Client: How does a binder grip a mostly hydrophobic stretch of strands and loops while also accommodating its exposed backbone and occasional charges? That is the problem on the molybdopterin synthase sulfur carrier subunit from Planctomycetota.

The target sequence: MKVRVLFFASVADAAGTRSLDAELGNRATVADLRRKLEKDRPRLAGRLGKCAAAVNTVVVSPARALADGDEVAFLPPVSGGAE

The starting minibinder, 68 residues long: MNLSEVSEKEIEKMVRENPKALEEAHEGMAKIWKPLVKAGTKEADMMIAEMVDFLERMQKTVKRLKNQ

Predicted starting complex, target first:
């Protein structure tokens, strides 16, 4: 299957692009996509696990199964929490 | 409007008072998504990140309350 990936802010800087297309196995999850992206782009290593993920504008867990044509966004953690 | 400043208590209240709160928030994000992505500015990216963080917090709250 093929998905569109969007990167924002510091994640885009680390990825070297704001978007790309990724090919995955038929039963791949968001977690599988993160693993592939970190392997393919060394500057992302260790970063995508800290990001929130949205699939087709819906916030999801890493266990979310992906489908062909999905749009997956990775967003950096919001710093400065409510403490 | 700083979504990162909304407390967990306020989020819980929103979810309890309106069963459709999460759905409505996602509908709002869907409306602003394409313009913000197209803008491509640092400010637009951070607005998306703040909204996604808020929705993640709300989604976790909804799940937590349903497990009770």

Consultant: Nonpolar side chains must match the surface in shape, and polar groups need partners for whatever water they give up. The binder approaches with its second and third helices. All structures and outcomes here are computed, not measured. We compare each mutant with the reference, meaning the best design so far.

Client: Binder H26, in helix 2, rests on target V58 and hydrogen-bonds to the V59 backbone. Binder I48, in helix 3, lies against target F8 and L75. Does H26W/I48V leave binding increased, decreased or unchanged?

Consultant: Greatly decreased, by prediction. No reliable bound arrangement emerges, so the new contacts are unknown. Tryptophan may be too bulky to reproduce histidine's hydrogen bond, and valine may cover less surface, but their effects cannot be separated.

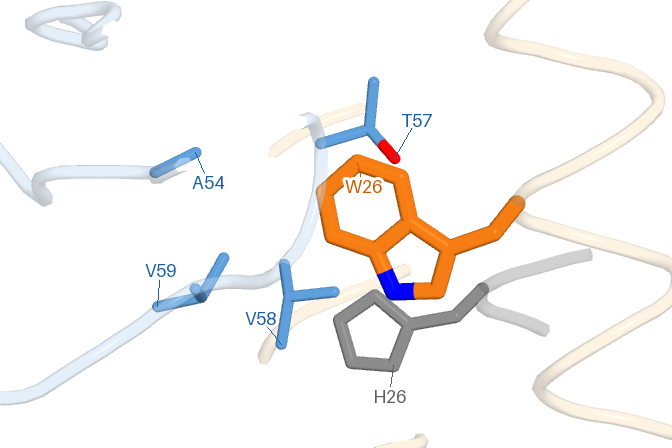
H26W beside target T57, V58 and V59, with the old side chain gray, the new one orange and target residues blue. The close-ups each come from a single predicted structure, whose polar contacts are dashed; a bond that most other predictions lack is treated as absent in the text.

Client: In helix 3, D45 touches target F8 and A9, hydrogen-bonds to the A9 backbone and forms a salt bridge with R18. Binder E56 meets target V59. Is complex formation favoured or disfavoured by D45W/E56W?

Consultant: Strongly disfavoured in the model, which cannot place the binder with confidence. Tryptophan lacks the carboxylate behind both polar links of D45, a plausible cause, although E56W could contribute.

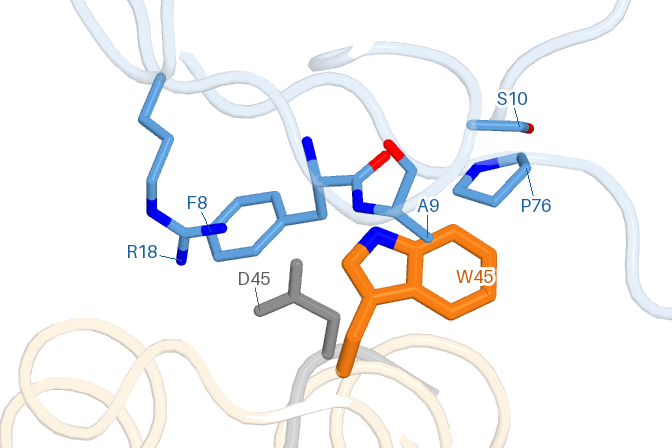
D45W overlaid on the reference pose, near target F8, A9 and R18.

Client: Binder I48 contacts target F8 and L75, and its helix neighbour A49 contacts target L75 and P76. How would you characterise the effect of I48L/A49M?

Consultant: Favourable: predicted binding improves, and this becomes the reference. L48 keeps only target F8, while M49 spans target L75, P76 and V78. Binder V37 also picks up target L6. Methionine's long, flexible side chain probably covers hydrophobic surface beyond alanine's reach, but the credit belongs to the pair.

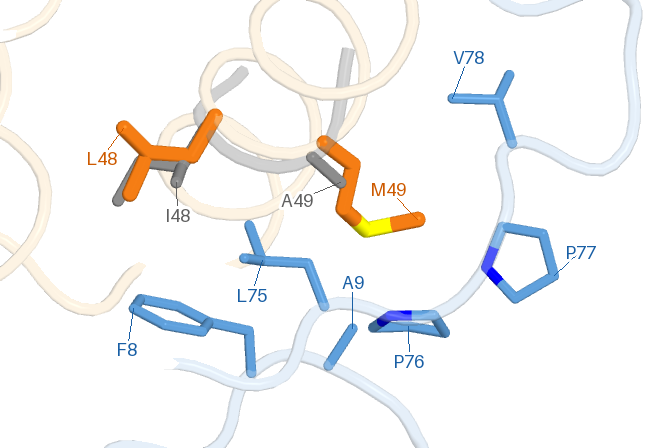
I48L/A49M with target F8, L75, P76 and V78.

Client: Binder E5 sits in a loop without lasting target contact, while E56 touches target V59. How does E5S/E56Y stack up against the new reference?

Consultant: Behind it on predicted binding. S5 stays unengaged, and Y56 still meets target V59, so the contacts offer no clear explanation. Losing two negative charges might matter.

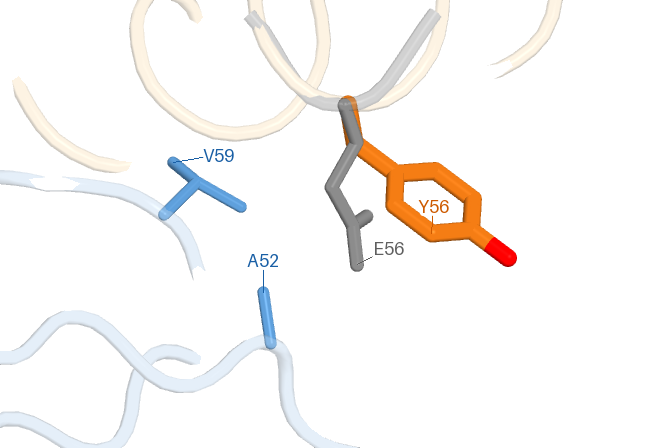
E56Y near target A52 and V59.

Client: L55, in helix 3, also leans on target V59. Is the effect of L55I on affinity positive, negative or null?

Consultant: Positive, as computed, so L55I joins I48L/A49M in the reference. I55 retains target V59, and a contact between binder W33 and target L6 drops away. No new partner explains the gain. Isoleucine branches closer to the backbone than leucine and may simply fit that valine better.

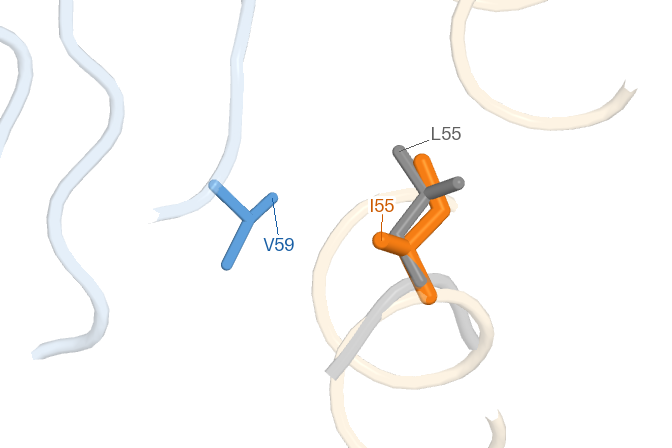
L55I next to target V59.

Client: Binder L48 rests on target F8, and E56 now only grazes target A52 and V59. If we introduce L48E/E56D, should we expect improvement?

Consultant: No, expect a steep decline, with no dependable docking. Glutamate would put a charge against a phenyl ring, where shedding water is costly, and aspartate is less comfortable in a helix than glutamate. Either could be responsible.

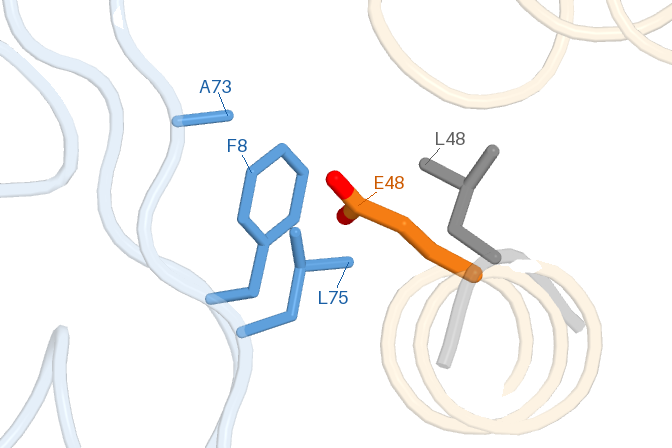
L48E overlaid on the reference pose, with target F8, A73 and L75.

Client: Consider D45S alone, replacing the aspartate that engages target F8, A9 and R18. Is binding increased, decreased or unchanged?

Consultant: Decreased, in the prediction. S45 merely brushes target F8, and both the backbone hydrogen bond and the salt bridge disappear. Serine seems too short to reach the backbone partner, and it has no charge to offer arginine. This single mutation suggests that the aspartate itself matters.

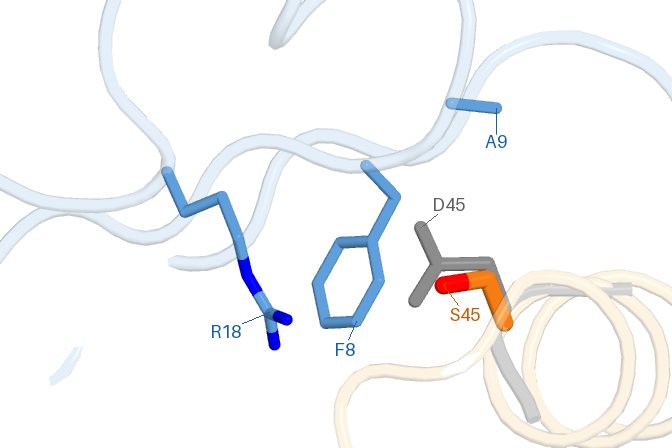
D45S with target F8, A9 and R18.

Client: Binder V52, in helix 3, sits against target V59 and L75. Does V52Y favour or disfavour complex formation?

Consultant: It is predicted to disfavour it heavily. Y52 keeps both partners, adds target A54 and T57, and hydrogen-bonds to the T57 backbone. In helix 2, however, M29 loses target T57 and V37 loses target L6, which binder W33 now touches. The large ring probably wedges the neighbouring helix out of position, outweighing its own extra contacts.

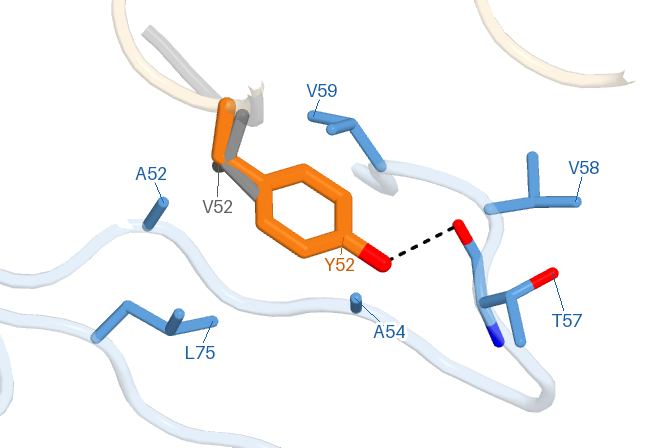
V52Y among target A54, T57, V59 and L75.

Client: Binder Q59, further along helix 3, touches target V59 and hydrogen-bonds to its backbone. How would you characterise Q59K?

Consultant: Neutral: modelled binding is about the same, and the reference keeps glutamine. K59 preserves both interactions, presumably because lysine also offers a long stem ending in a hydrogen-bond donor.

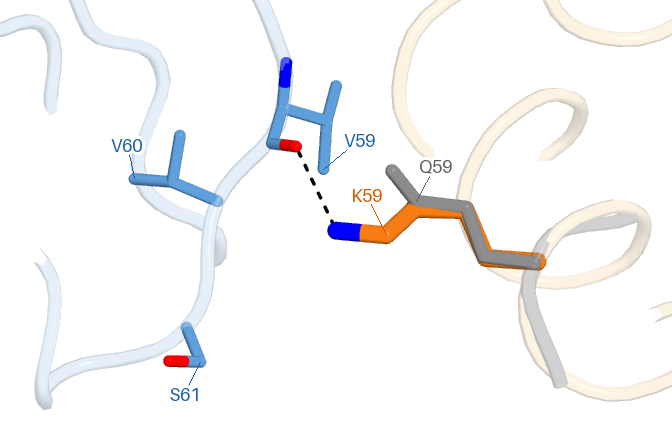
Q59K alongside target V59, V60 and S61.

Client: D45E/Q59Y changes both the aspartate linked to target A9 and R18 and the glutamine bonded to target V59. Where does it stand against the reference?

Consultant: Far behind on predicted binding, without a trustworthy pose. Glutamate preserves the charge, but its extra methylene may misplace the carboxylate. Tyrosine may equally fail to replace glutamine's hydrogen bond, so neither takes sole blame.

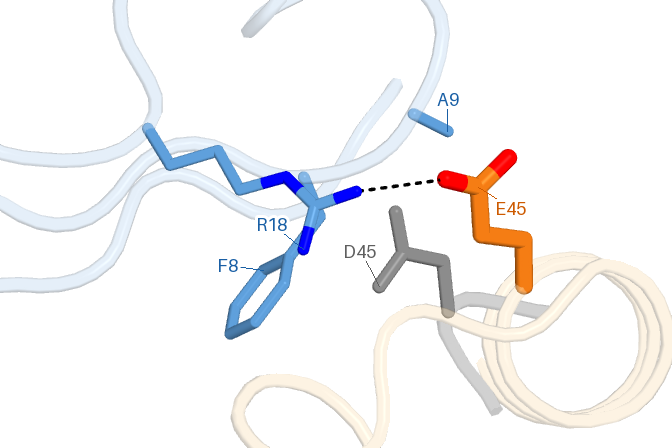
D45E near target F8, A9 and R18.

Client: V37, in helix 2, contacts target L6 and F8, while binder Q59 holds the target's V59 backbone. Is the effect of V37L/Q59S on affinity positive, negative or null?

Consultant: Negative, according to the prediction. L37 keeps both partners, whereas S59 has no persistent contact. That points toward serine being too short, though a cost from the larger leucine cannot be excluded.

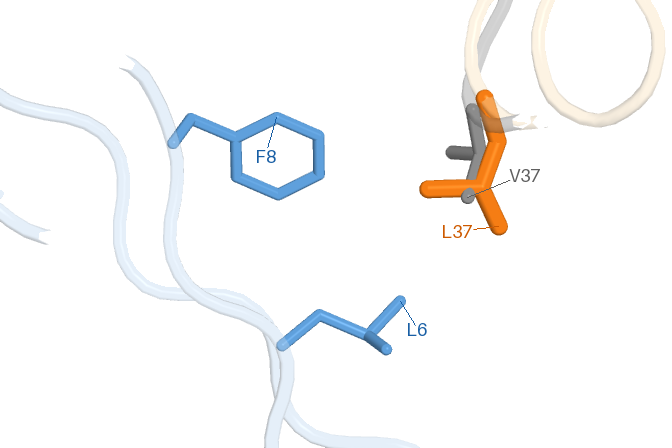
V37L against target L6 and F8.

Client: W33, also in helix 2, covers target F8, T57 and A73 and hydrogen-bonds to E71. Should we expect W33V to improve the binder?

Consultant: No, expect a large decline. V33 reaches only target T57, and binder V37 loses target L6. Tryptophan appears to do two jobs, covering nonpolar surface with its rings and donating a hydrogen bond through its ring NH. Valine has neither the breadth nor the donor.

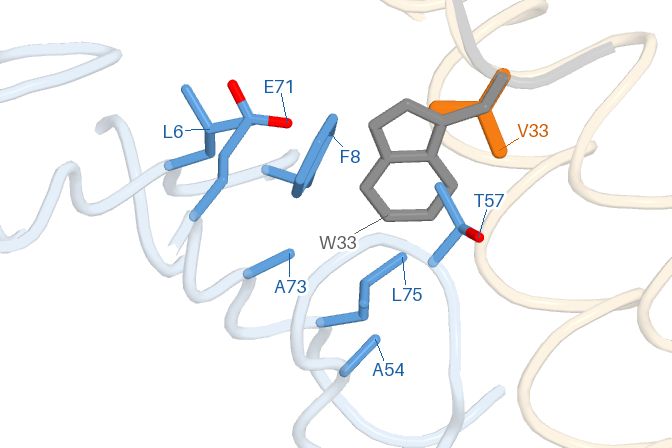
W33V with target F8, T57, E71 and A73.

Client: Return to binder V52 and its partners, target V59 and L75. Would you classify binding with V52F as increased, decreased or unchanged?

Consultant: Sharply decreased, as modelled. F52 adds target A52, A53 and A54, and binder W33 gains target L6, but binder M29 again loses target T57. Since phenylalanine and tyrosine both fare badly, ring bulk is a likelier cause than the hydroxyl.

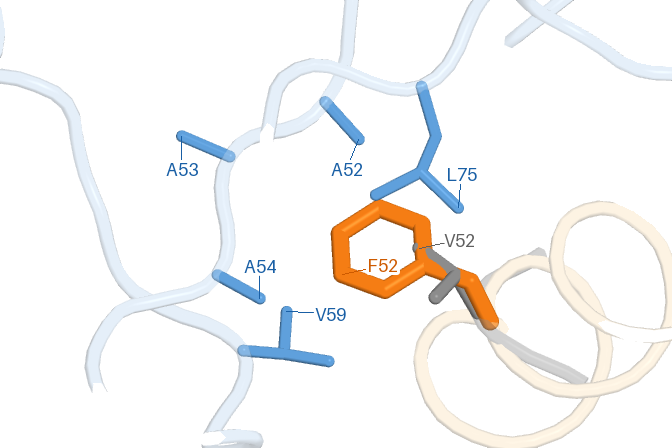
V52F among target A52, A53, A54, V59 and L75.

Client: Binder I55 lies against target V59. Is complex formation favoured or disfavoured by I55V?

Consultant: Disfavoured, the model suggests. V55 still touches that valine, but binder V52 no longer does, and binder W33 loses target F8. Valine shares isoleucine's early branch and leucine shares its size, yet both do worse. The position seems to need the two features together.

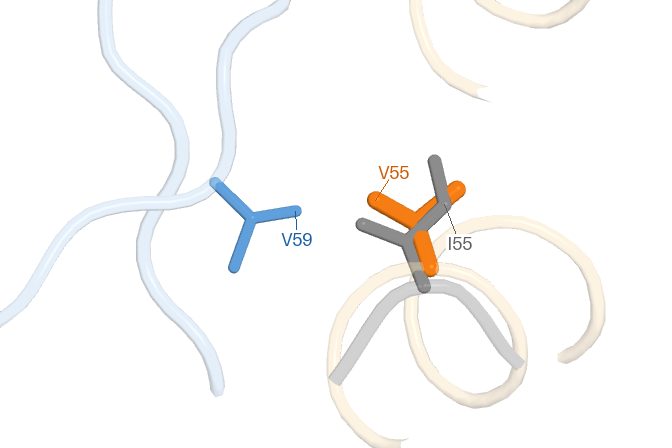
I55V beside target V59.

Client: Binder H26 contacts target V58 and the V59 backbone, while I55 meets that same V59. What is your assessment of H26F/I55Y?

Consultant: Very unfavourable: predicted binding suffers badly. F26 keeps target V58 without the hydrogen bond, and Y55 keeps target V59. Binder W33 trades target F8 for A54, while binder M29 and E50 lose target T57 and V78, respectively. Such scattered changes suggest that one or both rings shift how the helices sit.

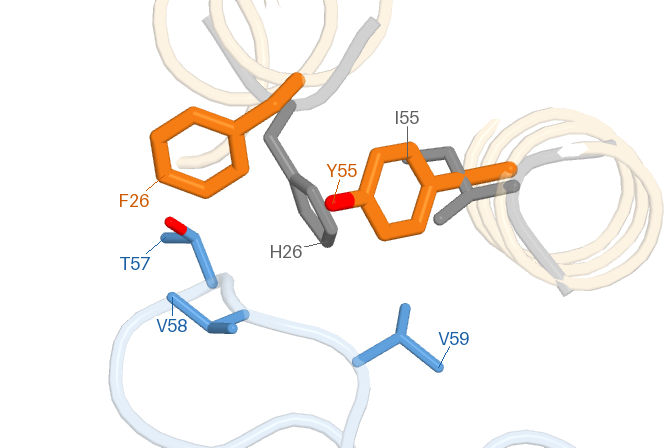
H26F/I55Y with target T57, V58 and V59.

Client: Binder E56 makes only glancing contact with target A52 and V59. How does E56P compare with the reference?

Consultant: Far behind it in computed binding. P56 contacts target V59, but binder H26 loses both target V58 and its backbone hydrogen bond, and binder M29 loses target T57. Proline lacks the backbone NH that a helix needs, so it probably distorts helix 3 and disturbs helix 2 in turn.

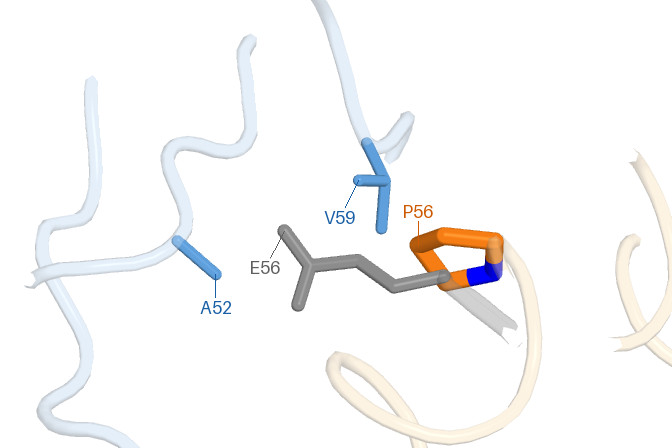
E56P beside target A52 and V59.

Client: D45Q/Q59F replaces the binder's partner for target A9 and R18, along with a partner for the target's V59 backbone. Is its effect on affinity positive, negative or null?

Consultant: Strongly negative by prediction, and no convincing complex emerges. Glutamine cannot form a salt bridge, and phenylalanine's side chain cannot donate the hydrogen bond, so the pair plausibly loosens both ends of the contact along helix 3.

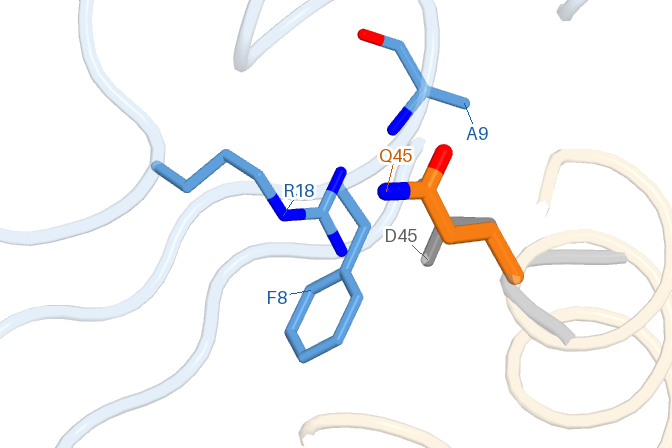
D45Q overlaid on the reference pose, beside target F8, A9 and R18.

Client: Which design comes out best overall?

Consultant: The one carrying I48L/A49M/L55I. It is predicted to bind far better than the start, with a confidently modelled interface.

Its sequence: MNLSEVSEKEIEKMVRENPKALEEAHEGMAKIWKPLVKAGTKEADMMLMEMVDFIERMQKTVKRLKNQ

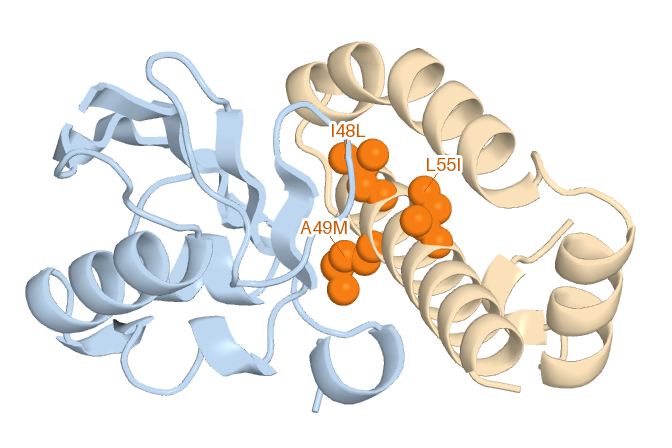
The whole final complex, with the target pale blue, the binder pale orange and the side chains changed by I48L/A49M/L55I as orange spheres.

Client: What does this target want from a binder, then?

Consultant: The predictions favour closely fitted hydrophobic side chains supported by a few polar links. On helix 3, that means the L48 and M49 pair across target F8, L75, P76 and V78, a compact valine at 52, and isoleucine at 55 against target V59. On helix 2, they favour W33 for its broad face and its bond to target E71, flanked by M29 on target T57 and V37 on target L6 and F8.

For the other polar links, they favour aspartate at 45, joining target R18 and the A9 backbone, and a long donor at binder position 59, either glutamine or lysine, for the target's V59 backbone. Binder H26 bonds there too and looks worth keeping, though the evidence comes only from double mutants.

They disfavour aromatic rings at binder position 52, proline at 56, and smaller side chains at 33, 45 or 55. Less certainly, they argue against a charge at 48 and rings at 55 or 59. A larger side chain looks worthwhile only when both helices stay seated around it.